The target is a PIN family toxin from a Prevotellaceae toxin-antitoxin system.

Target sequence: MKLFLDTNVLIDFILERPQFYNAAAMIVSYAFEKKVSICVSSLSLVTANFICIERCSMPIDVFRRKIDFLRNFMEVCSVDSSDIYHSYDLEWKDFEDGVQYYSAIRSGADYLVTRNAKDFEKSDIEVVSTDEACALL

Starting minibinder sequence: MYLTAEELAEEAEELAERFEEAVERGASVEELEEIYEQLRMAVFMAAMQSDDPNSEELQRLKAILAANREILEEAKERERRRQ

This is the structural model for those sequences.
Amino acid sequence: MKLFLDTNVLIDFILERPQFYNAAAMIVSYAFEKKVSICVSSLSLVTANFICIERCSMPIDVFRRKIDFLRNFMEVCSVDSSDIYHSYDLEWKDFEDGVQYYSAIRSGADYLVTRNAKDFEKSDIEVVSTDEACALL
Amino acid sequence: MYLTAEELAEEAEELAERFEEAVERGASVEELEEIYEQLRMAVFMAAMQSDDPNSEELQRLKAILAANREILEEAKERERRRQ
Repeated sequence: MKLFLDTNVLIDFILERPQFYNAAAMIVSYAFEKKVSICVSSLSLVTANFICIERCSMPIDVFRRKIDFLRNFMEVCSVDSSDIYHSYDLEWKDFEDGVQYYSAIRSGADYLVTRNAKDFEKSDIEVVSTDEACALL
Repeated sequence: MYLTAEELAEEAEELAERFEEAVERGASVEELEEIYEQLRMAVFMAAMQSDDPNSEELQRLKAILAANREILEEAKERERRRQ
């Protein structure tokens, strides 16, 4: 089973955000044990770097240590020009969500994991919350 | 979360012993699974907070986790066959 984590789920884990961290950490712990595969888009890593360090003032060495840890078992899915063009055709409210969606499809993920399934309506991939993903583990 | 990597590793060792004792006692799959989940989280957190993820201690804890996972999966399979 392969889980694509959206940008917010990745950030929730890195920042250890109290309301969202426990479910995200459970998913990541299963990937650490190699019981499931997890992936994020390359765009999510760029966004996480900016949000965690510049917006939330996480020390750079703390952020880098968390990424170094995740690199051992988390896949990074490319974002291709086709993901960009297809995202324009979706007409979703958030353009980045469309890009992530097509990156998830091309990665062959079984589920897209997000805090808000509404953001991914009309999805051809099964979209689940972090709590729903934990129930699948 | 205020436990250090060393304190989490110690907790993982205690949970591994508790898992072993439960297996010897013939505990239910539900009980084994509960202890195993706590063990996974303790090893995961210890590894995440460690400055040296390749330390002998963490390598040993990961090996223990993998061995206990196999034991748990065998217990789950035995329960399925009874149904």

All structures and binding effects here were computed rather than measured, and they may be mistaken.

The first candidate carried Y36H, in the binder's second helix, and computed binding went up. Tyr36 had rested against the target's Glu33 and hydrogen-bonded to it; histidine kept only the bond. The binder's Arg40 now also lay against Glu33 and bonded to target Ser29, so the smaller ring may have let this neighbour settle in. This candidate became the working design.

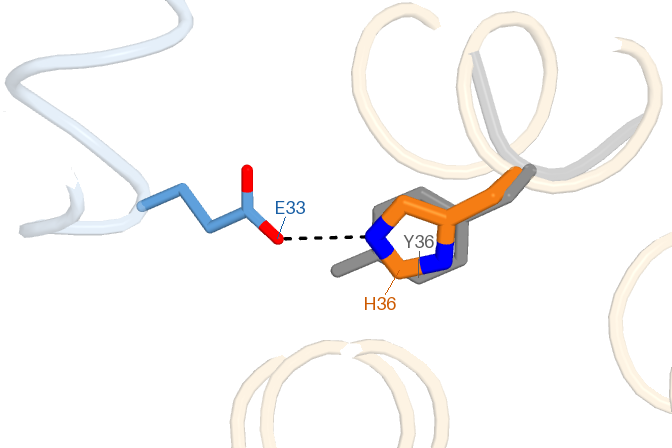
Y36H beside target Glu33, with the old side chain in gray, the new one in orange and the target in blue. Each close-up shows one of several predicted models, with close polar atoms joined by dashes; the text follows the consensus of the predictions, so the two can differ.

F44L, further along that helix, was predicted to bind more weakly. Phe44 had nestled in a largely hydrophobic target patch formed by Phe13, Val28, Ser29, Phe32 and Phe69. Leucine reached the same residues, and its neighbours even added contacts, so the contacts alone did not explain the drop. A flat ring may fit among the target's phenylalanines better than a branched chain. Phe44 stayed.

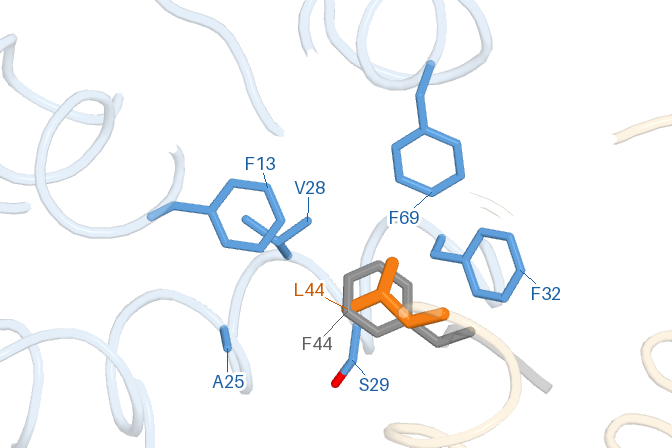
F44L among target Phe13, Ala25, Val28, Ser29, Phe32 and Phe69.

With V43W, also in the second helix, computed binding went down. Valine had leaned on target Phe32, and tryptophan extended to Glu33 as well. However, the binder's His36 lost its bond to Glu33, and Arg40 lost its packing against target Ser29 and its bond to Tyr30. The bulky ring probably disturbed this polar network, and valine was retained.

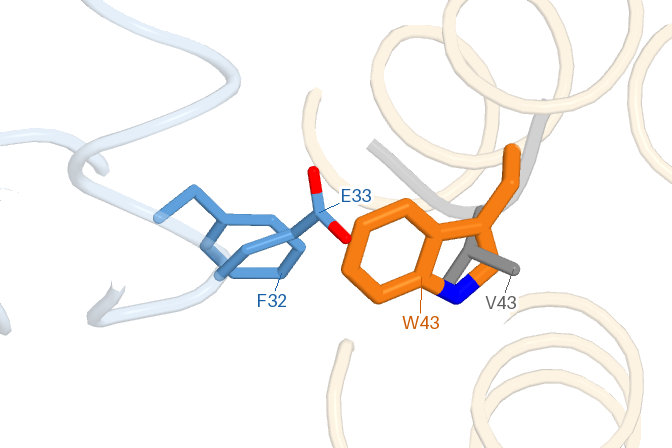
V43W next to target Phe32 and Glu33.

M48L, near the end of the second helix, left computed binding about the same. Leucine covered target Phe13 and Phe69 as methionine had, suggesting some freedom in the choice of hydrophobic side chain. Hydrogen bonds from the binder's backbone at Gln49 and Ser50 to target Arg65 disappeared at little apparent cost. The mutation was not kept.

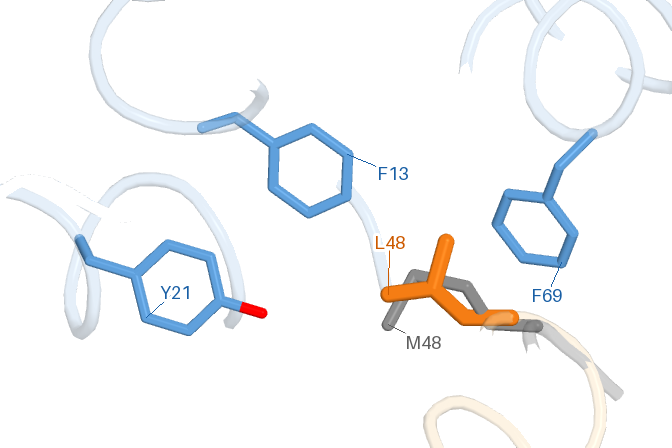
M48L with target Phe13, Tyr21 and Phe69.

At the adjacent position, Q49K was predicted to bind about as tightly as the working design. The backbone of Gln49 had bonded to target Arg65, whereas lysine only grazed that residue. Again this bond seemed to matter little, and the working design was unchanged.

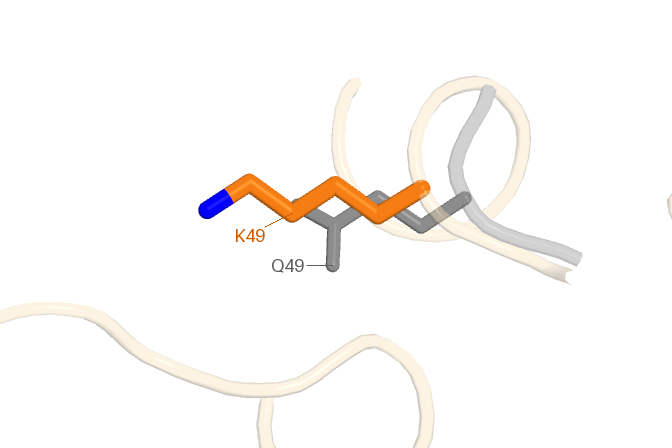
Q49K, with no target residue near enough to be drawn.

Computed binding fell with M41V, in the second helix. Met41 had only brushed target Ser29, and valine made no lasting contact; a salt bridge between binder Glu73 and target Lys35 also vanished. Valine branches close to the backbone and suits helices less well, which may have shifted the binder. Methionine stayed.

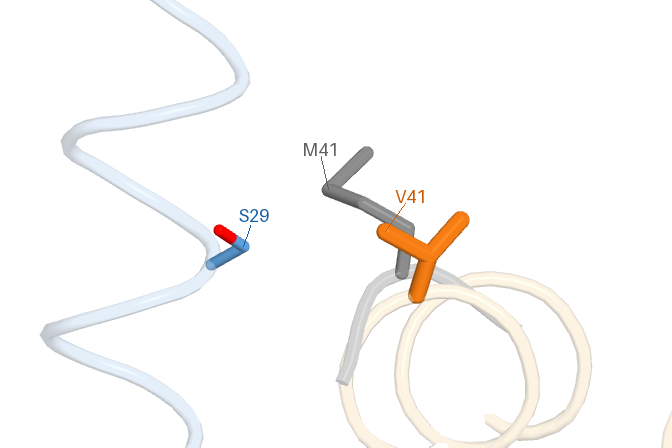
M41V near target Ser29.

F44A lowered computed binding. Alanine still touched target Ser29 and Phe32 but fell short of Phe13, Val28 and Phe69, and binder Arg40 lost its bond to Ser29. The binder's Met41, Met45 and Ala47 picked up hydrophobic contacts, apparently without making up for the missing ring. The candidate was set aside.

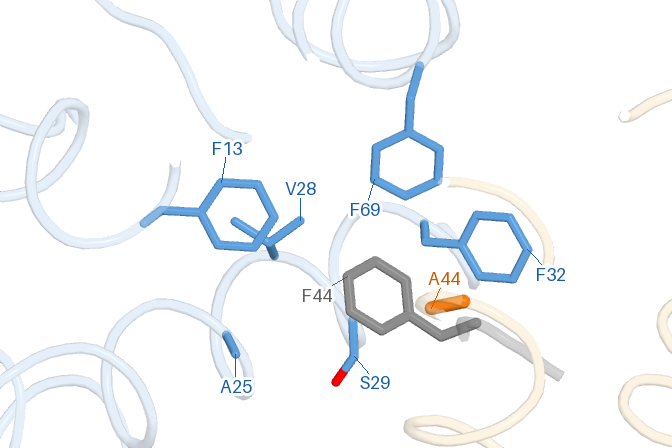
F44A facing target Phe13, Ala25, Val28, Ser29, Phe32 and Phe69.

The F44I candidate was predicted to bind far more weakly and was dropped. It could not be placed reliably on the target, so there were no new contacts to compare with those of Phe44. Isoleucine has leucine's size but branches nearer the backbone, which suggests that shape matters here as well as hydrophobicity.

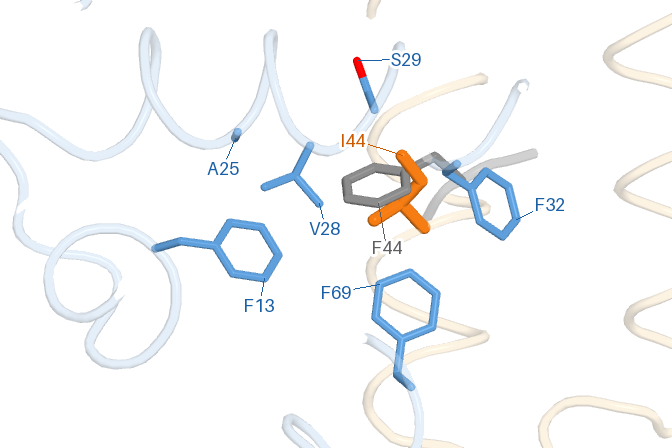
F44I shown with target Phe13, Ala25, Val28, Ser29, Phe32 and Phe69.

E37P in the second helix came with S50M in the following loop, and computed binding went down sharply. Proline gave up Glu37's faint contact with target Tyr30, while methionine barely reached target Arg65, to which Ser50's backbone had bonded. Binder His36 also lost its bond to target Glu33. Proline lacks the backbone hydrogen a helix needs and is a plausible cause, but the two effects could not be separated. Neither mutation was kept.

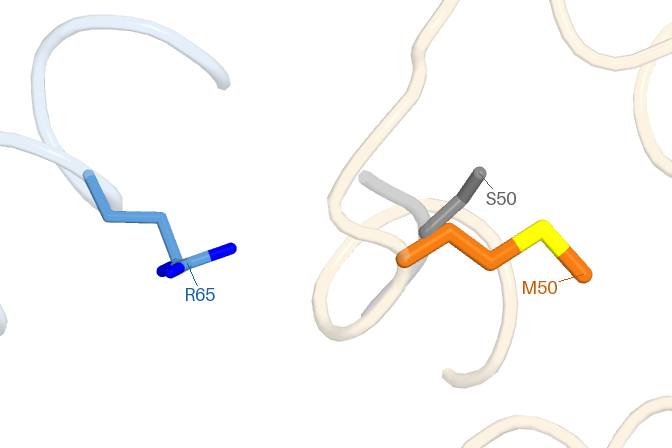
S50M beside target Arg65.

S50R, alone in that loop, was predicted to weaken binding. Arginine found no stable partner, and the backbone bonds from binder positions 49 and 50 to target Arg65 were lost, as was the bond from binder Arg69 to the backbone of target Glu33. Since M48L had shed the Arg65 bonds without penalty, the lost Arg69 bond or a positive charge near Arg65 seemed the likelier cause. Serine remained.

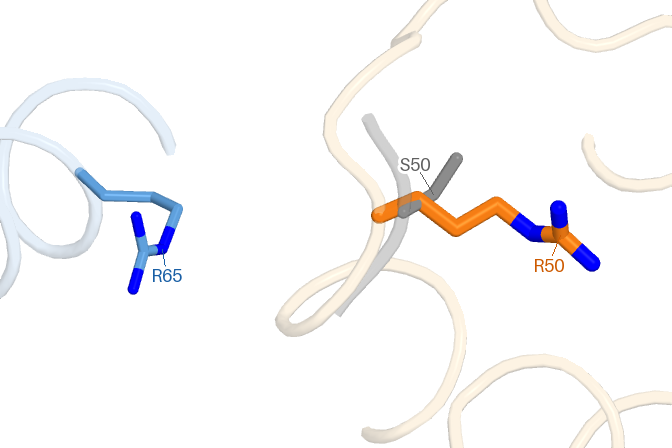
S50R with target Arg65.

A candidate pairing E37D and M45E, both in the second helix, was predicted to bind more tightly. Aspartate skimmed target Tyr30 as glutamate had, and neither side chain at position 45 held a contact with the target. Binder Arg40 even lost its salt bridge to target Glu33. The contacts did not account for the gain, and neither mutation could be credited alone. Both joined Y36H in the working design.

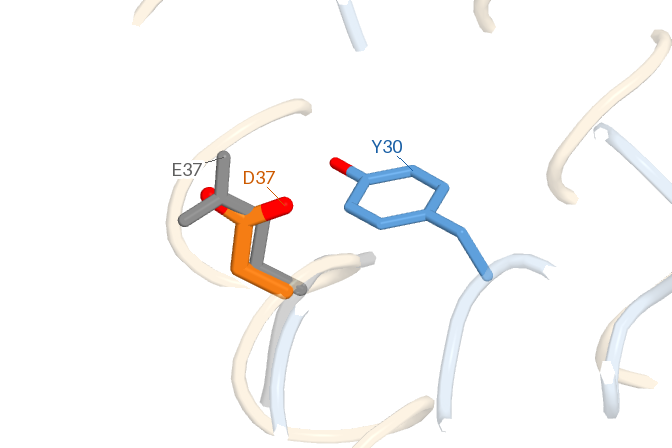
E37D next to target Tyr30.

M48W with S50W, where the second helix runs into the loop, left computed binding essentially level. Trp48 kept the contacts with target Phe13 and Phe69, spread onto Ile14, Lys66 and Leu70, and hydrogen-bonded to Glu16. Trp50 lost serine's backbone bond to target Arg65, and binder Glu73 lost its bridge to target Lys35. Gains and losses may have cancelled, since the broader footprint brought no predicted benefit. The pair was not adopted.

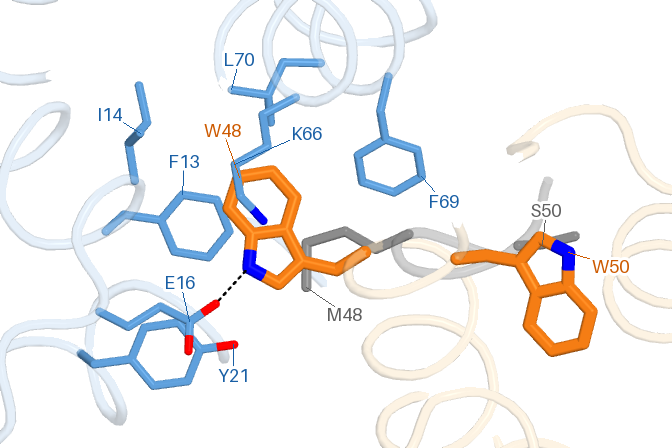
M48W and S50W with target Phe13, Ile14, Glu16, Tyr21, Lys66, Phe69 and Leu70.

When M48F was combined with K62L, in the third helix, computed binding went down. Phe48 added target Glu16, Tyr21 and Lys66 to methionine's contacts, and Leu62 lay against target Phe32 as lysine had. Binder Arg40 regained its bridge to target Glu33 but came close to the similarly charged Lys35, while binder Ser50 and Glu73 lost their links to target Arg65 and Lys35. Much the same had happened in the previous candidate without a drop, so the cause was unclear. Both mutations were discarded.

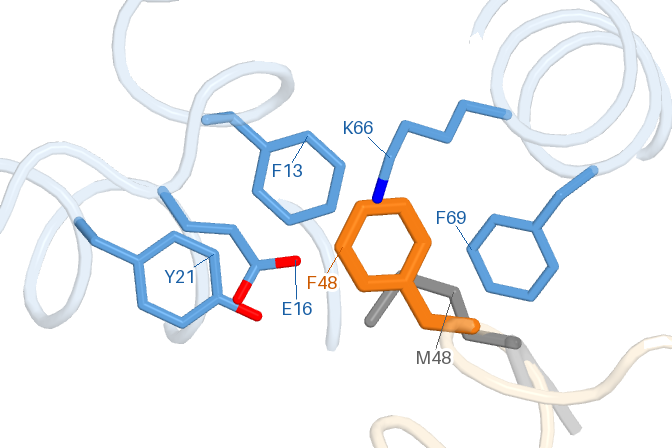
M48F among target Phe13, Glu16, Tyr21, Lys66 and Phe69.

Y2E in the binder's opening loop, together with L65D in the third helix, was predicted to bind much more weakly. Glu2 lost tyrosine's glancing contact with target Glu16. Leu65 had rested on target Glu33, and aspartate put a negative charge beside that acid. Binder Arg40 regained its bridge to Glu33 but lost its bond to target Tyr30, and binder His36 let go of Glu33. Repulsion from Asp65 was a likely cause, though Y2E may have contributed. Neither was carried forward.

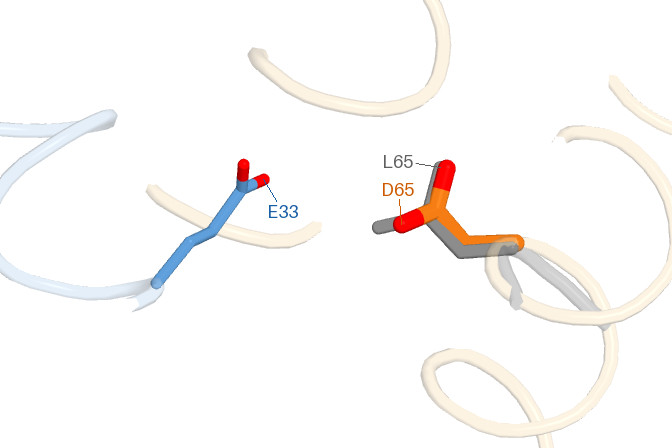
L65D near target Glu33, with the old binder laid onto the new pose.

Back in the second helix, F44W brought computed binding down steeply. The candidate had no trustworthy placement on the target, so its contacts could not be read. Tryptophan is aromatic too, but its larger double ring may not fit the space Phe44 had filled among target Phe13, Val28, Ser29, Phe32 and Phe69. The working design kept phenylalanine.

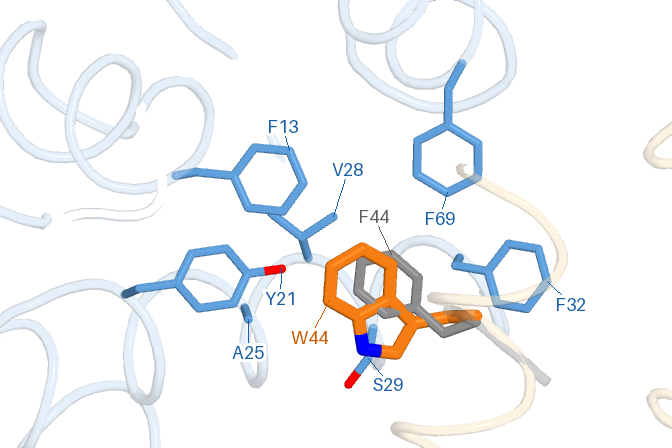
F44W with target Phe13, Tyr21, Ala25, Val28, Ser29, Phe32 and Phe69.

With E57R, in the third helix, computed binding rose. Neither glutamate nor arginine kept in touch with the target, and the only new contact put binder Arg69 near the positive target Lys35, which would hardly help. An effect on overall charge or on the binder's own fold was possible, but the contacts offered no explanation. E57R entered the working design.

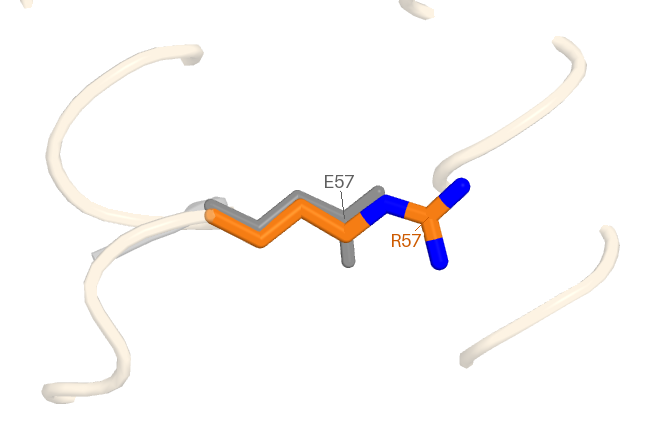
E57R, with no target residue close enough to show.

F44Q, in the second helix, sent computed binding far down. No dependable bound arrangement emerged, so its contacts were unknown. A polar amide would presumably be a poor substitute for the ring that had sat among target Phe13, Phe32 and Phe69. Phe44 was retained.

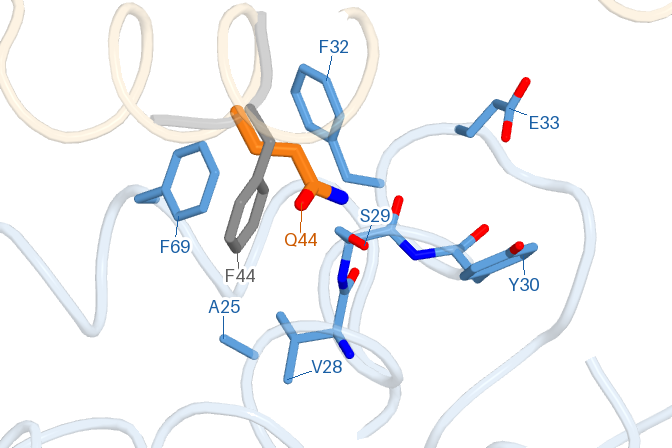
F44Q laid onto the earlier design's pose, with target Ala25, Val28, Ser29, Tyr30, Phe32, Glu33 and Phe69.

The best design overall carried Y36H, E37D, M45E and E57R. It was predicted to bind far more tightly than the starting design, with a confidently modelled interface.

Final sequence: MYLTAEELAEEAEELAERFEEAVERGASVEELEEIHDQLRMAVFEAAMQSDDPNSERLQRLKAILAANREILEEAKERERRRQ

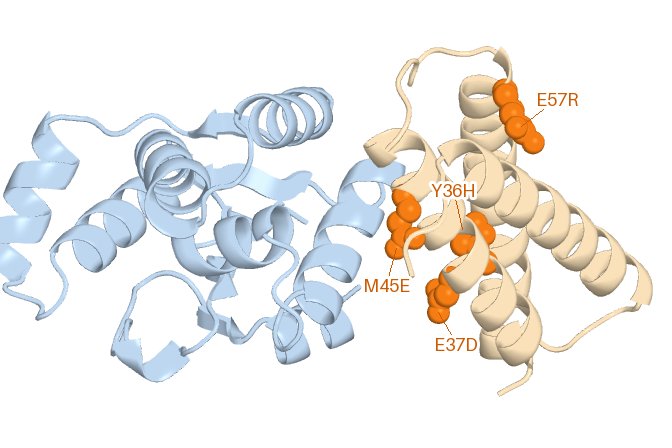
The final complex, with the target in pale blue, the binder in pale orange and the side chains changed from the start as orange spheres.

For this target, the predictions favor a hydrophobic centre built on binder Phe44, set against target Phe13, Val28, Ser29, Phe32 and Phe69. Every replacement tried there lowered computed binding. Around it, binder Val43, Ala47 and Lys62 cover target Phe32, and a hydrophobic side chain at position 48, either methionine or leucine, covers Phe13 and Phe69.

They also favor a polar rim. In the final model, binder His36 bonded to target Glu33, Asp37 to Tyr30, and Arg40 to Ser29 and Tyr30, while the uncharged binder Leu65 lay against Glu33. Binder Asp51, Arg69 and Glu73 formed salt bridges with target Arg65, Glu33 and Lys35, respectively. The binder's Glu45, tested only alongside Asp37, and Arg57 accompanied predicted gains without steady target contacts.

The predictions argue against bulk at binder position 43, valine at 41 and arginine at 50. Less certainly, because these came in pairs, they disfavor proline at 37 and an acid at 65. Extra contacts alone did not ensure tighter predicted binding, so the safer course is to preserve the fit of Phe44 and the hydrogen bonds around target Tyr30 and Glu33.